# Mutations in a minibinder against a ClbS/DfsB family protein

The starting design was a helical minibinder of 73 residues, modelled with its first, second and fifth helices against the target, a ClbS/DfsB family four-helix bundle protein from Bacillota. All structures and binding outcomes described here were computed, and none was measured.

Target sequence: MARPTTKQDLIQTANETYFKLIQMIDTMHEDLLNKPFSFSVEKEKGAHWARDKNVRDVIAHLYEWHQLLIHWIESNQKGEDKPFLLDGYNWKNYGSMNQMFWEKHQSTSLDDALSNLKNTHLHIMNCVEDFSNDALFSKGVFSWTKGSTLGSYIVSSTSSHYEWAYKKIKKHVKSNQT

Starting binder sequence: MSRREVIAFYLSLPRSDRKRLIEILRAVRATGYSDDDAIDYMRRAFADSSELSRLSPSELISLIRFLLSRIEE

The two are predicted to dock like this:
């Protein structure tokens, strides 16, 4: 699916990719939902293949990036001039931040992870409604988005991230067929 | 119902109802129910659901058709 470049497409694509992810989870047998990933990751690129051990880990990861986004928007709307990533992290070392998120959720149930994700998805959609199309997708509207747009940050934590999650969980589903 | 309305409706349901709906839709696909038979089956299966009970026959058919097109085997 093409990356959204308008407010209408952002909202539509975020809800459609969220629906696709949730519907896949709804159709999975409970045994499979709770089963650790068994597919080989030795040849896979990206640290997330070694990090995420089950469906809950994937869902909790999405939730944590929603929280980063929400905090970042709300802080900067108050004039606090905050960076997107947590203190001590940057775009070169954020893998350690992701590992901390993973460790944080080892006691979180899948049901709680799904409930948390639902709440932050809805929060983000309500937040998006308060911005105009130009505020979301025109360059230079907000100093805190640097050389990007607010819409692009939101897409990265919603539809793009939901597609990543869908593909990973689908691999789990496929590896447990036949 | 529009595509957006169907998605919003599905996501508003409790997860237990969404799972029941998936099972019923698979049965509808496997059996090849007519639209009228599918509506009748849905009405009986979800008589206890306030959300699904409020849908008109045409809304139920929109829901059934959209979700069937999205459910893979």
């Amino acid at each position: 699916m093409a990356r959204p470049t308008t407010k209408q497409d952002l909202i539509q694509t975020a809800n459609e990719t969220y629906f696709k992810l949730i519907q896949m989870i709804d159709t999975m047998h409970e045994d499979l939902l709770n089963k650790p990933f068994s597919f080989s990751v030795e040849k896979e690129k990206g640290a997330h293949w070694a990090r995420d051990k089950n469906v809950r880990d994937v869902i909790a990861h999405l939730y944590e990036w929603h929280q980063l986004l929400i905090h970042w928007i709300e802080s900067n709307q108050k004039g606090e001039d905050k960076p997107f990533l947590l203190d001590g992290y940057n775009w070169k070392n954020y893998g350690s931040m992701n590992q901390m998120f993973w460790e944080k959720h080892q006691s979180t149930s899948l049901d709680d992870a799904l409930s948390n994700l639902k709440n932050t998805h809805l929060h983000i959609m309500n937040c998006v409604e308060d911005f105009s199309n130009d505020a979301l997708f025109s360059k230079g509207v907000f100093s805190w988005t640097k050389g990007s747009t607010l819409g692009s940050y939101i897409v990265s934590s919603t539809s793009s991230h939901y597609e990543w999650a869908y593909k990973k969980i689908k691999k789990h589903v496929k590896s447990n067929q036949t | 119902m529009s595509r957006r309305e169907v998605i919003a409706f599905y996501l508003s349901l409790p997860r237990s109802d969404r799972k029941r709906l998936i099972e019923i839709l698979r049965a509808v696909r496997a059996t090849g129910y007519s639209d009228d038979d599918a509506i009748d089956y849905m009405r009986r299966a979800f008589a206890d659901s306030s959300e699904l009970s409020r849908l008109s026959p045409s809304e139920l058919i929109s829901l059934i058709r959209f979700l069937l097109s999205r459910i893979e085997e």

Binder residues I7, Y10, L11, F66, L67 and R70 gathered around target F19. Nearby, binder Y10, R15 and R18 engaged target D26, while binder R3 and K19 formed salt bridges with target E16 and E30, respectively. Each round mutated the best binder so far, called the reference, and was judged against it.

## Round 1: R4P and R15E

Binder R4 only grazed target Q8, whereas R15 formed salt bridges with target D26, E30 and D111 and lay against L114. The predicted effect of R4P and R15E on binding was negative, and both were discarded. The mutant could not be placed on the target with confidence. Glutamate was probably repelled by the acidic patch, although proline may also have disturbed the first helix.

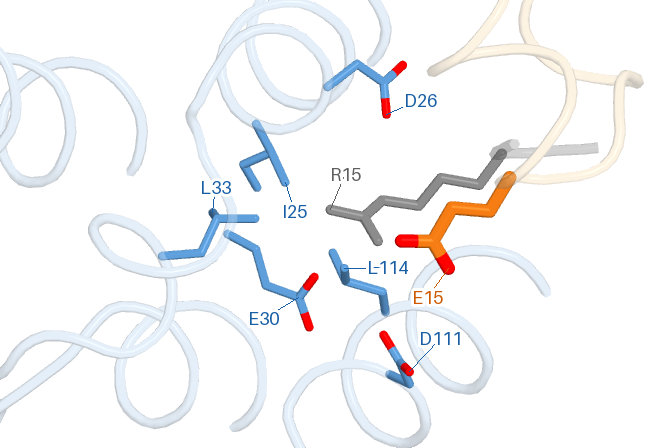
R15E near target D26, E30, D111 and L114, with the old side chain in gray, the new one in orange and target residues in blue. Dashes in these pictures mark polar contacts in a single prediction; the description keeps to bonds found in a majority of the models.

## Round 2: L11T

Binder L11 rested against target Y18, F19 and I22. When L11T was introduced, predicted binding stayed about the same, and leucine was retained. The smaller threonine still reached Y18 and F19 but not I22. A new backbone hydrogen bond between binder S12 and target K118 may have compensated.

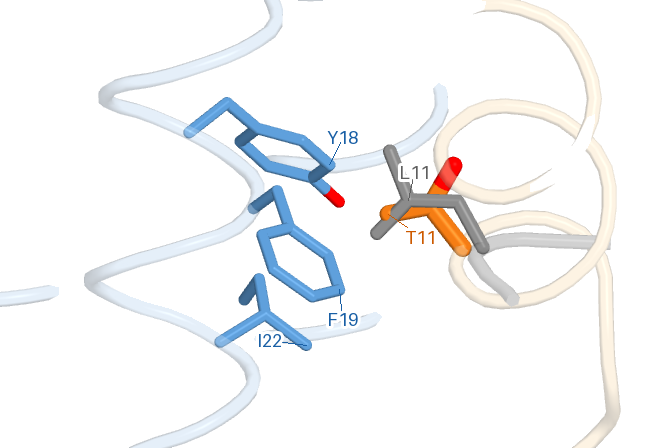
L11T with target Y18, F19 and I22.

## Round 3: I71M

Binder I71, in the loop after the fifth helix, had no persistent contact with the target. With I71M applied, predicted binding went up, and the mutant became the reference. Methionine only brushed target Q23, a contact too light to explain the gain convincingly.

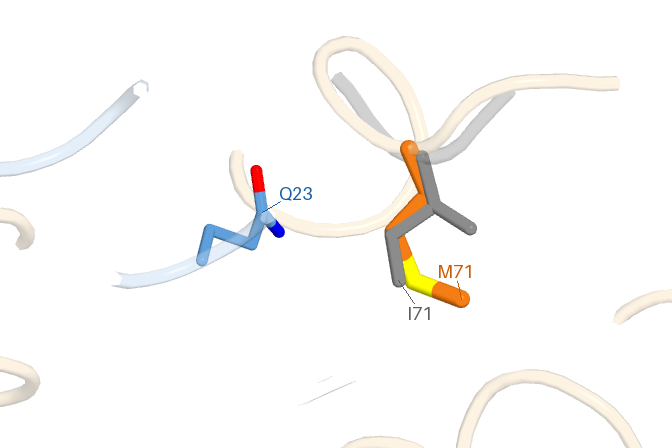
I71M with target Q23.

## Round 4: L67V and R70Q

In the binder's fifth helix, L67 leaned on target F19, and R70 now lightly touched target F19 and Q23. The predicted effect of L67V and R70Q was neutral, so the reference stood. Q70 settled against F19, while the shorter V67 lost that ring and merely skimmed Q23. One contact may have offset the other.

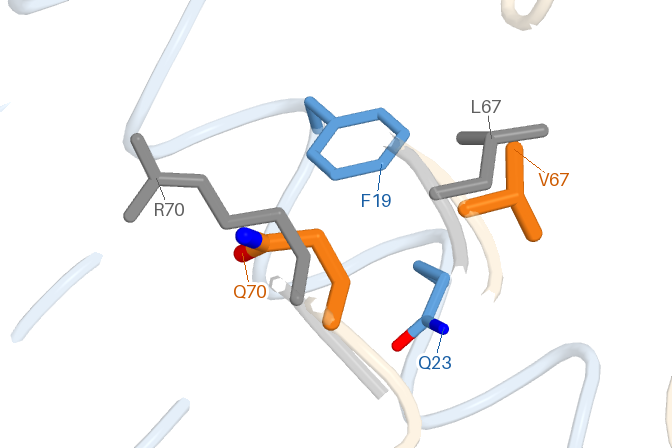
L67V and R70Q with target F19 and Q23.

## Round 5: M71N

Binder M71 made only marginal contact with target Q23. On introduction of M71N, predicted binding changed little, and methionine was kept. Asparagine made no lasting target contact, suggesting that the gain in round 3 owed more to replacing isoleucine than to touching Q23.

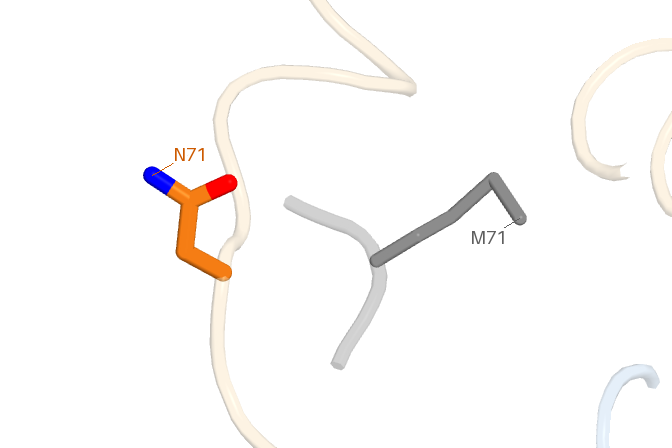
M71N, with the old binder laid onto the new pose and no target residue close enough to be drawn.

## Round 6: R70Q

Binder R70, at the fringe of target F19 and Q23, was now mutated alone. Predicted binding rose with R70Q, which was carried forward. Glutamine again lay against F19, where a shorter, uncharged side chain may fit more readily than arginine. In hindsight, L67V had probably cancelled this benefit in round 4.

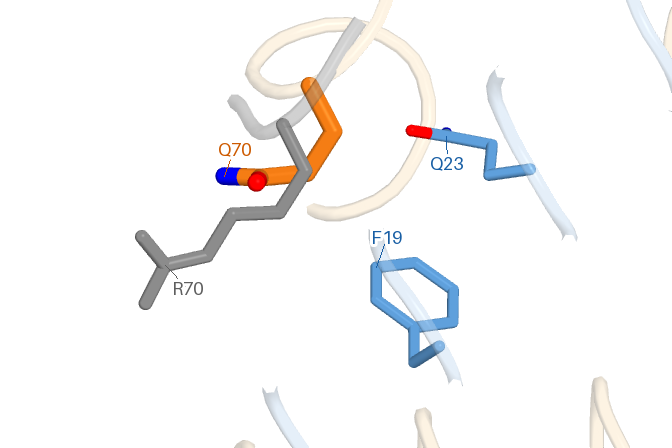
R70Q with target F19 and Q23.

## Round 7: Y10W

Binder Y10 lay across target F19 and Q23 and hydrogen-bonded to target D26. The predicted effect of Y10W was strongly negative, and tyrosine was retained. No reliable binding pose emerged. Tryptophan is bulkier and lacks the hydroxyl, so it plausibly could neither fit the site nor preserve the bond to D26.

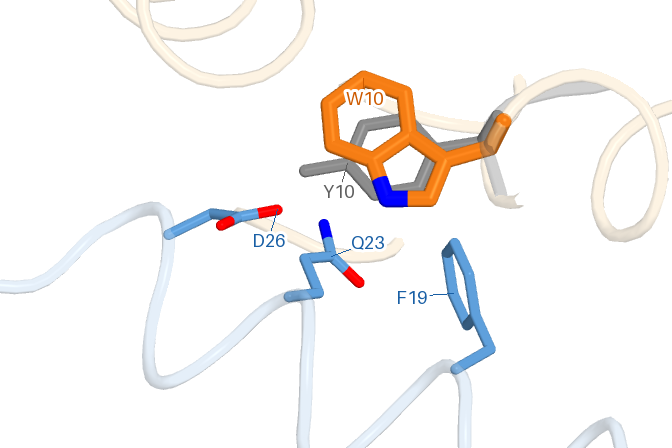
Y10W with target F19, Q23 and D26.

## Round 8: Q70S

Binder Q70 sat against target F19. When Q70S was introduced, predicted binding remained similar, and the reference was unchanged. Serine kept the F19 contact and added a hydrogen bond to target Q23. The position thus appeared to accept neutral polar side chains of differing length.

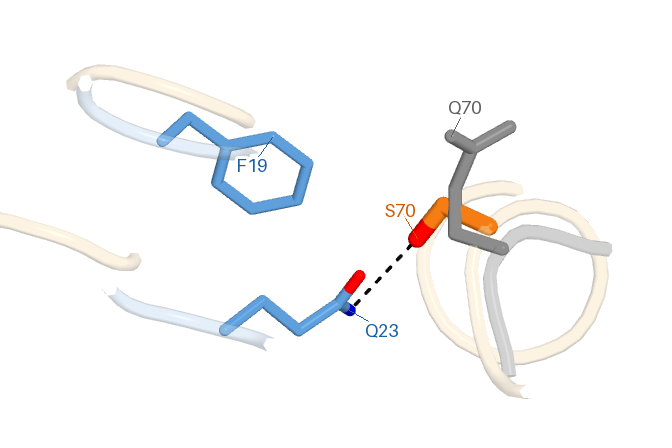
Q70S with target F19 and Q23.

## Round 9: R26K and Y41R

Binder R26 hydrogen-bonded to the backbone of target T27, while Y41, in the third helix, had no regular target contact. With R26K and Y41R applied, predicted binding went up sharply, and both entered the reference. K26 made the same hydrogen bond, and R41 likewise formed no stable contact. The contacts therefore did not explain the gain, and neither mutation could be credited individually.

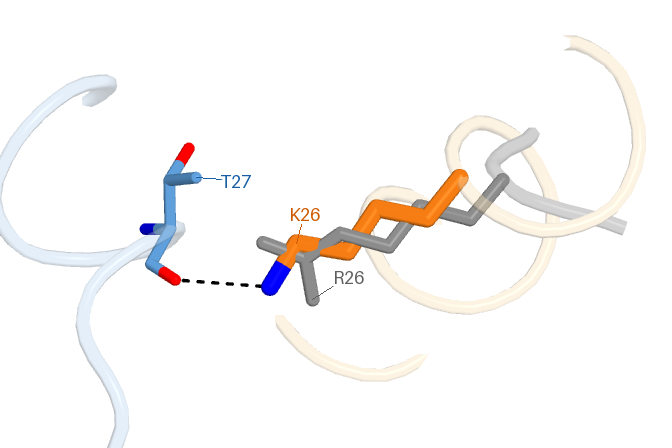
R26K with target T27.

## Round 10: Y10H

Binder Y10 bridged target F19, Q23 and D26. The predicted effect of Y10H was negative, and it was not kept. Histidine touched only F19. Binder K19 and I22 came to rest on target D26, but binder K26 lost its bond to target T27. Together with round 7, this suggested that the site depended on both tyrosine's dimensions and its hydroxyl.

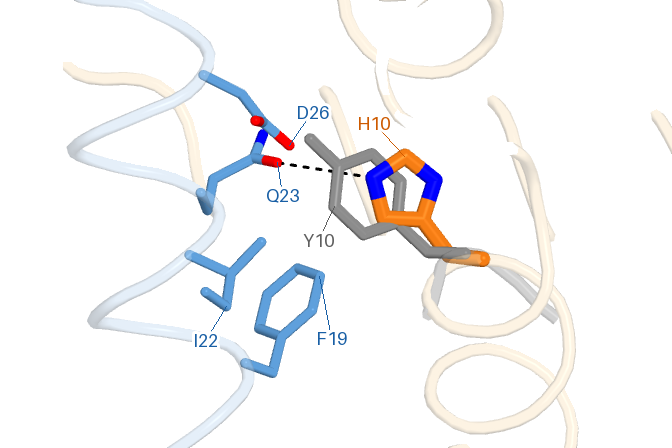
Y10H with target F19, I22, Q23 and D26.

## Round 11: R3K and E72N

Binder R3 formed a salt bridge with target E16. Near the other terminus, binder E72 hydrogen-bonded to target Y166 and paired with target K170. Introducing R3K and E72N left predicted binding about level, and the pair was set aside. K3 kept the salt bridge and also packed against E16, whereas N72 disengaged. A new backbone hydrogen bond between binder E73 and target K170 may have softened that loss.

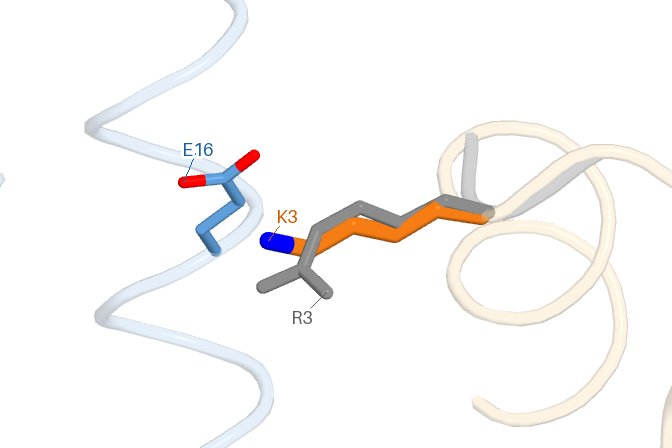
R3K with target E16.

## Round 12: I7V and L67F

Binder I7 contacted target E16 and F19, and L67 also lay against F19. With I7V and L67F applied, predicted binding fell steeply, and both were dropped. Each new residue touched F19, but V7 lost E16. Binder Y10, I22 and Q70 also lost their packing against target Q23, T27 and F19, respectively. Shrinking one side chain while enlarging another may have shifted the fit around F19, though their effects were not separated.

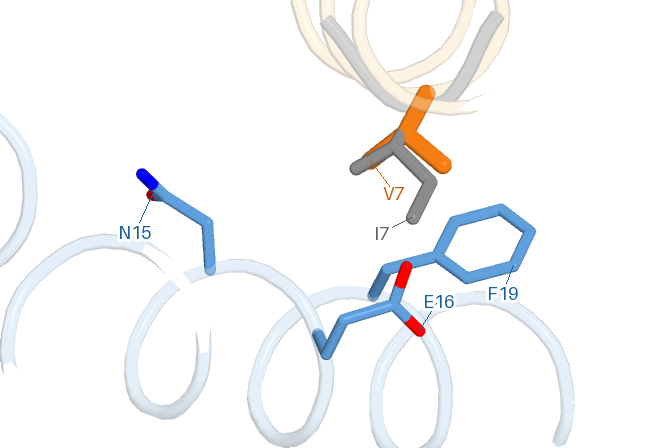
I7V with target N15, E16 and F19.

## Round 13: R3K and F66Y

Binder R3 was paired with target E16, and F66 rested on target F19. The predicted effect of R3K and F66Y was positive, giving a new reference. K3 again added packing to its salt bridge, Y66 stayed on F19, and binder L67 gained a backbone hydrogen bond to target Q23. These conservative changes may have refined the fit, but neither was tested alone.

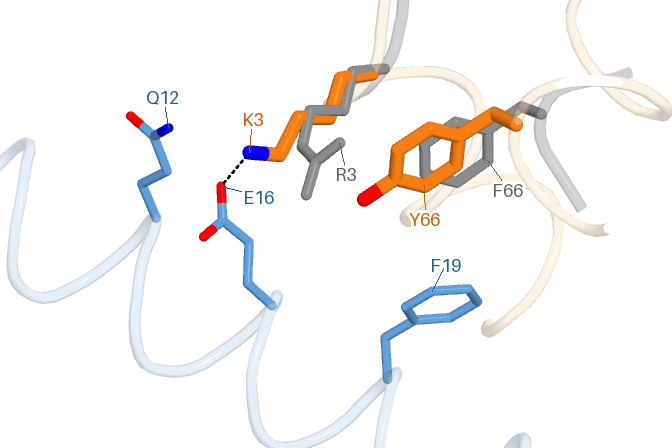
R3K and F66Y with target Q12, E16 and F19.

## Round 14: L67N, L68I and E73Q

Binder L67 touched target F19 and had a backbone hydrogen bond with target Q23, while L68 and E73 lacked consistent target contacts. When L67N, L68I and E73Q were introduced, predicted binding improved, and all were adopted. N67 left F19 but added a side-chain hydrogen bond to Q23. I68 remained out of contact, Q73 grazed target Q177, and binder K3 lost its packing on target E16. Amide pairing with Q23 was a plausible, though unisolated, contributor.

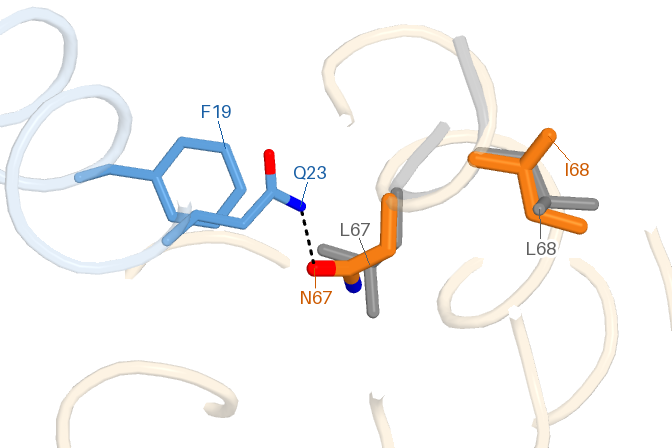
L67N and L68I with target F19 and Q23.

## Round 15: E51Q

Binder E51, in the fourth helix, did not steadily touch the target. With E51Q applied, predicted binding stayed flat, and glutamate was retained. Glutamine was similarly uninvolved, so a charge away from the interface apparently mattered little here.

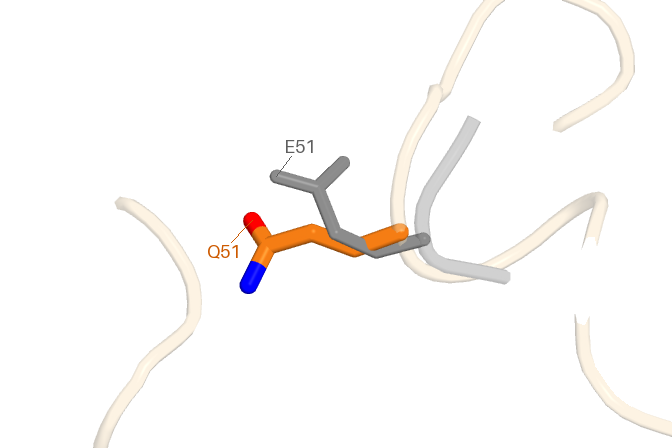
E51Q, with no target residue close enough to be drawn.

## Round 16: R18L

Binder R18 lay against target D26 and formed a salt bridge with it, although it was also near the like charge of target K118. The predicted effect of R18L was strongly negative, and arginine was kept. Leucine scarcely reached D26. Binder L11 lost target I22, while binder K26 gained packing on target T27. The salt bridge was probably worth much more than any relief from repulsion by K118.

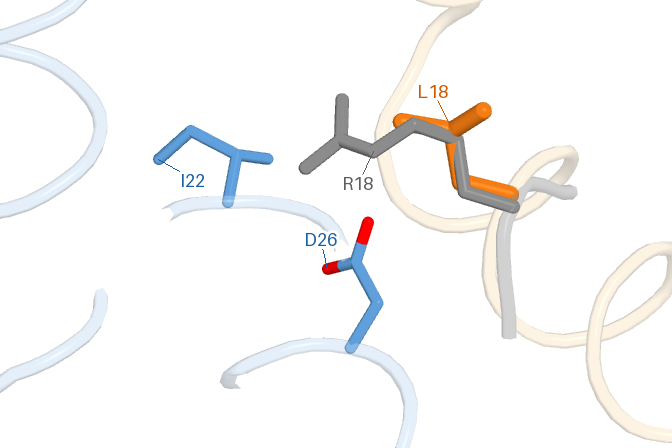
R18L with target I22 and D26.

## Round 17: I7L and E72Q

Binder I7 contacted target N15, E16 and F19. Binder E72 hydrogen-bonded to target Y166 and made both packing and ionic contact with target K170. Introducing I7L and E72Q weakened predicted binding, so the reference stood. L7 lost N15, and binder M71 lost its packing on target Q23. Q72 kept Y166 and reached target M24, but exchanged the K170 salt bridge for a hydrogen bond. Since removing this charge had been tolerated alongside R3K in round 11, the altered shape at position 7 was a plausible but unproven cause.

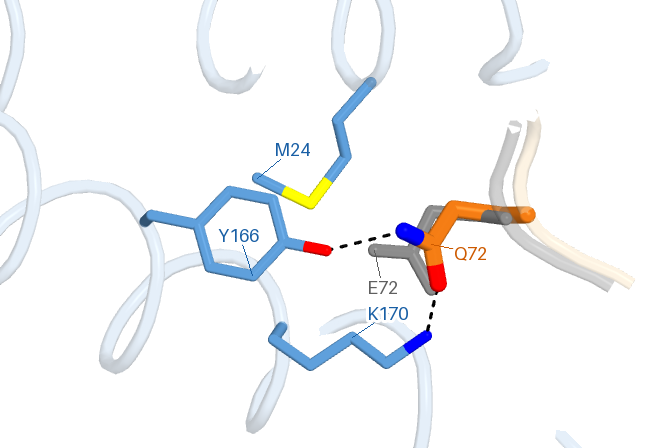
E72Q with target M24, Y166 and K170.

## The final design

The best design overall came from round 14 and carried R3K, R26K, Y41R, F66Y, L67N, L68I, R70Q, I71M and E73Q. Its predicted binding was far better than that of the starting design, and its interface was modelled with confidence.

Final binder sequence: MSKREVIAFYLSLPRSDRKRLIEILKAVRATGYSDDDAIDRMRRAFADSSELSRLSPSELISLIRYNISQMEQ

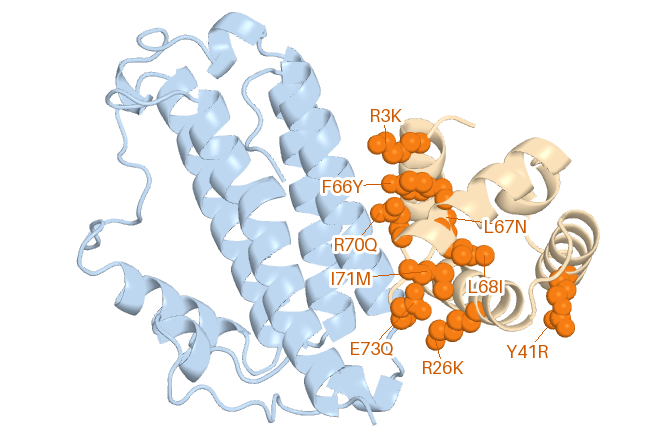
The final complex, with the target in pale blue, the binder in pale orange and side chains that differ from the start as orange spheres.

## What the target wants from a binder

The predictions favored a close fit around target F19, supplied by binder I7, Y10, L11, Y66 and Q70, together with positive charge facing the acidic patch around target D26. Tyrosine at binder position 10 linked these regions, and arginine at 18, and probably at 15, matched the patch. Position 11 tolerated threonine, and position 70 preferred a neutral polar residue to arginine.

At the margins, the favored design placed binder K3 by target E16, K26 by the backbone of target T27, N67 and M71 by target Q23, and E72 by target Y166 and K170. Several of these arrived in combinations, including the large, unexplained gain from R26K with Y41R, so their individual value remained uncertain.

The predictions argued most clearly against tryptophan or histidine at binder position 10 and leucine at 18. With less certainty, because the mutations came in pairs, they also disfavored an acid at 15, proline at 4, valine or leucine at 7, and valine or phenylalanine at 67.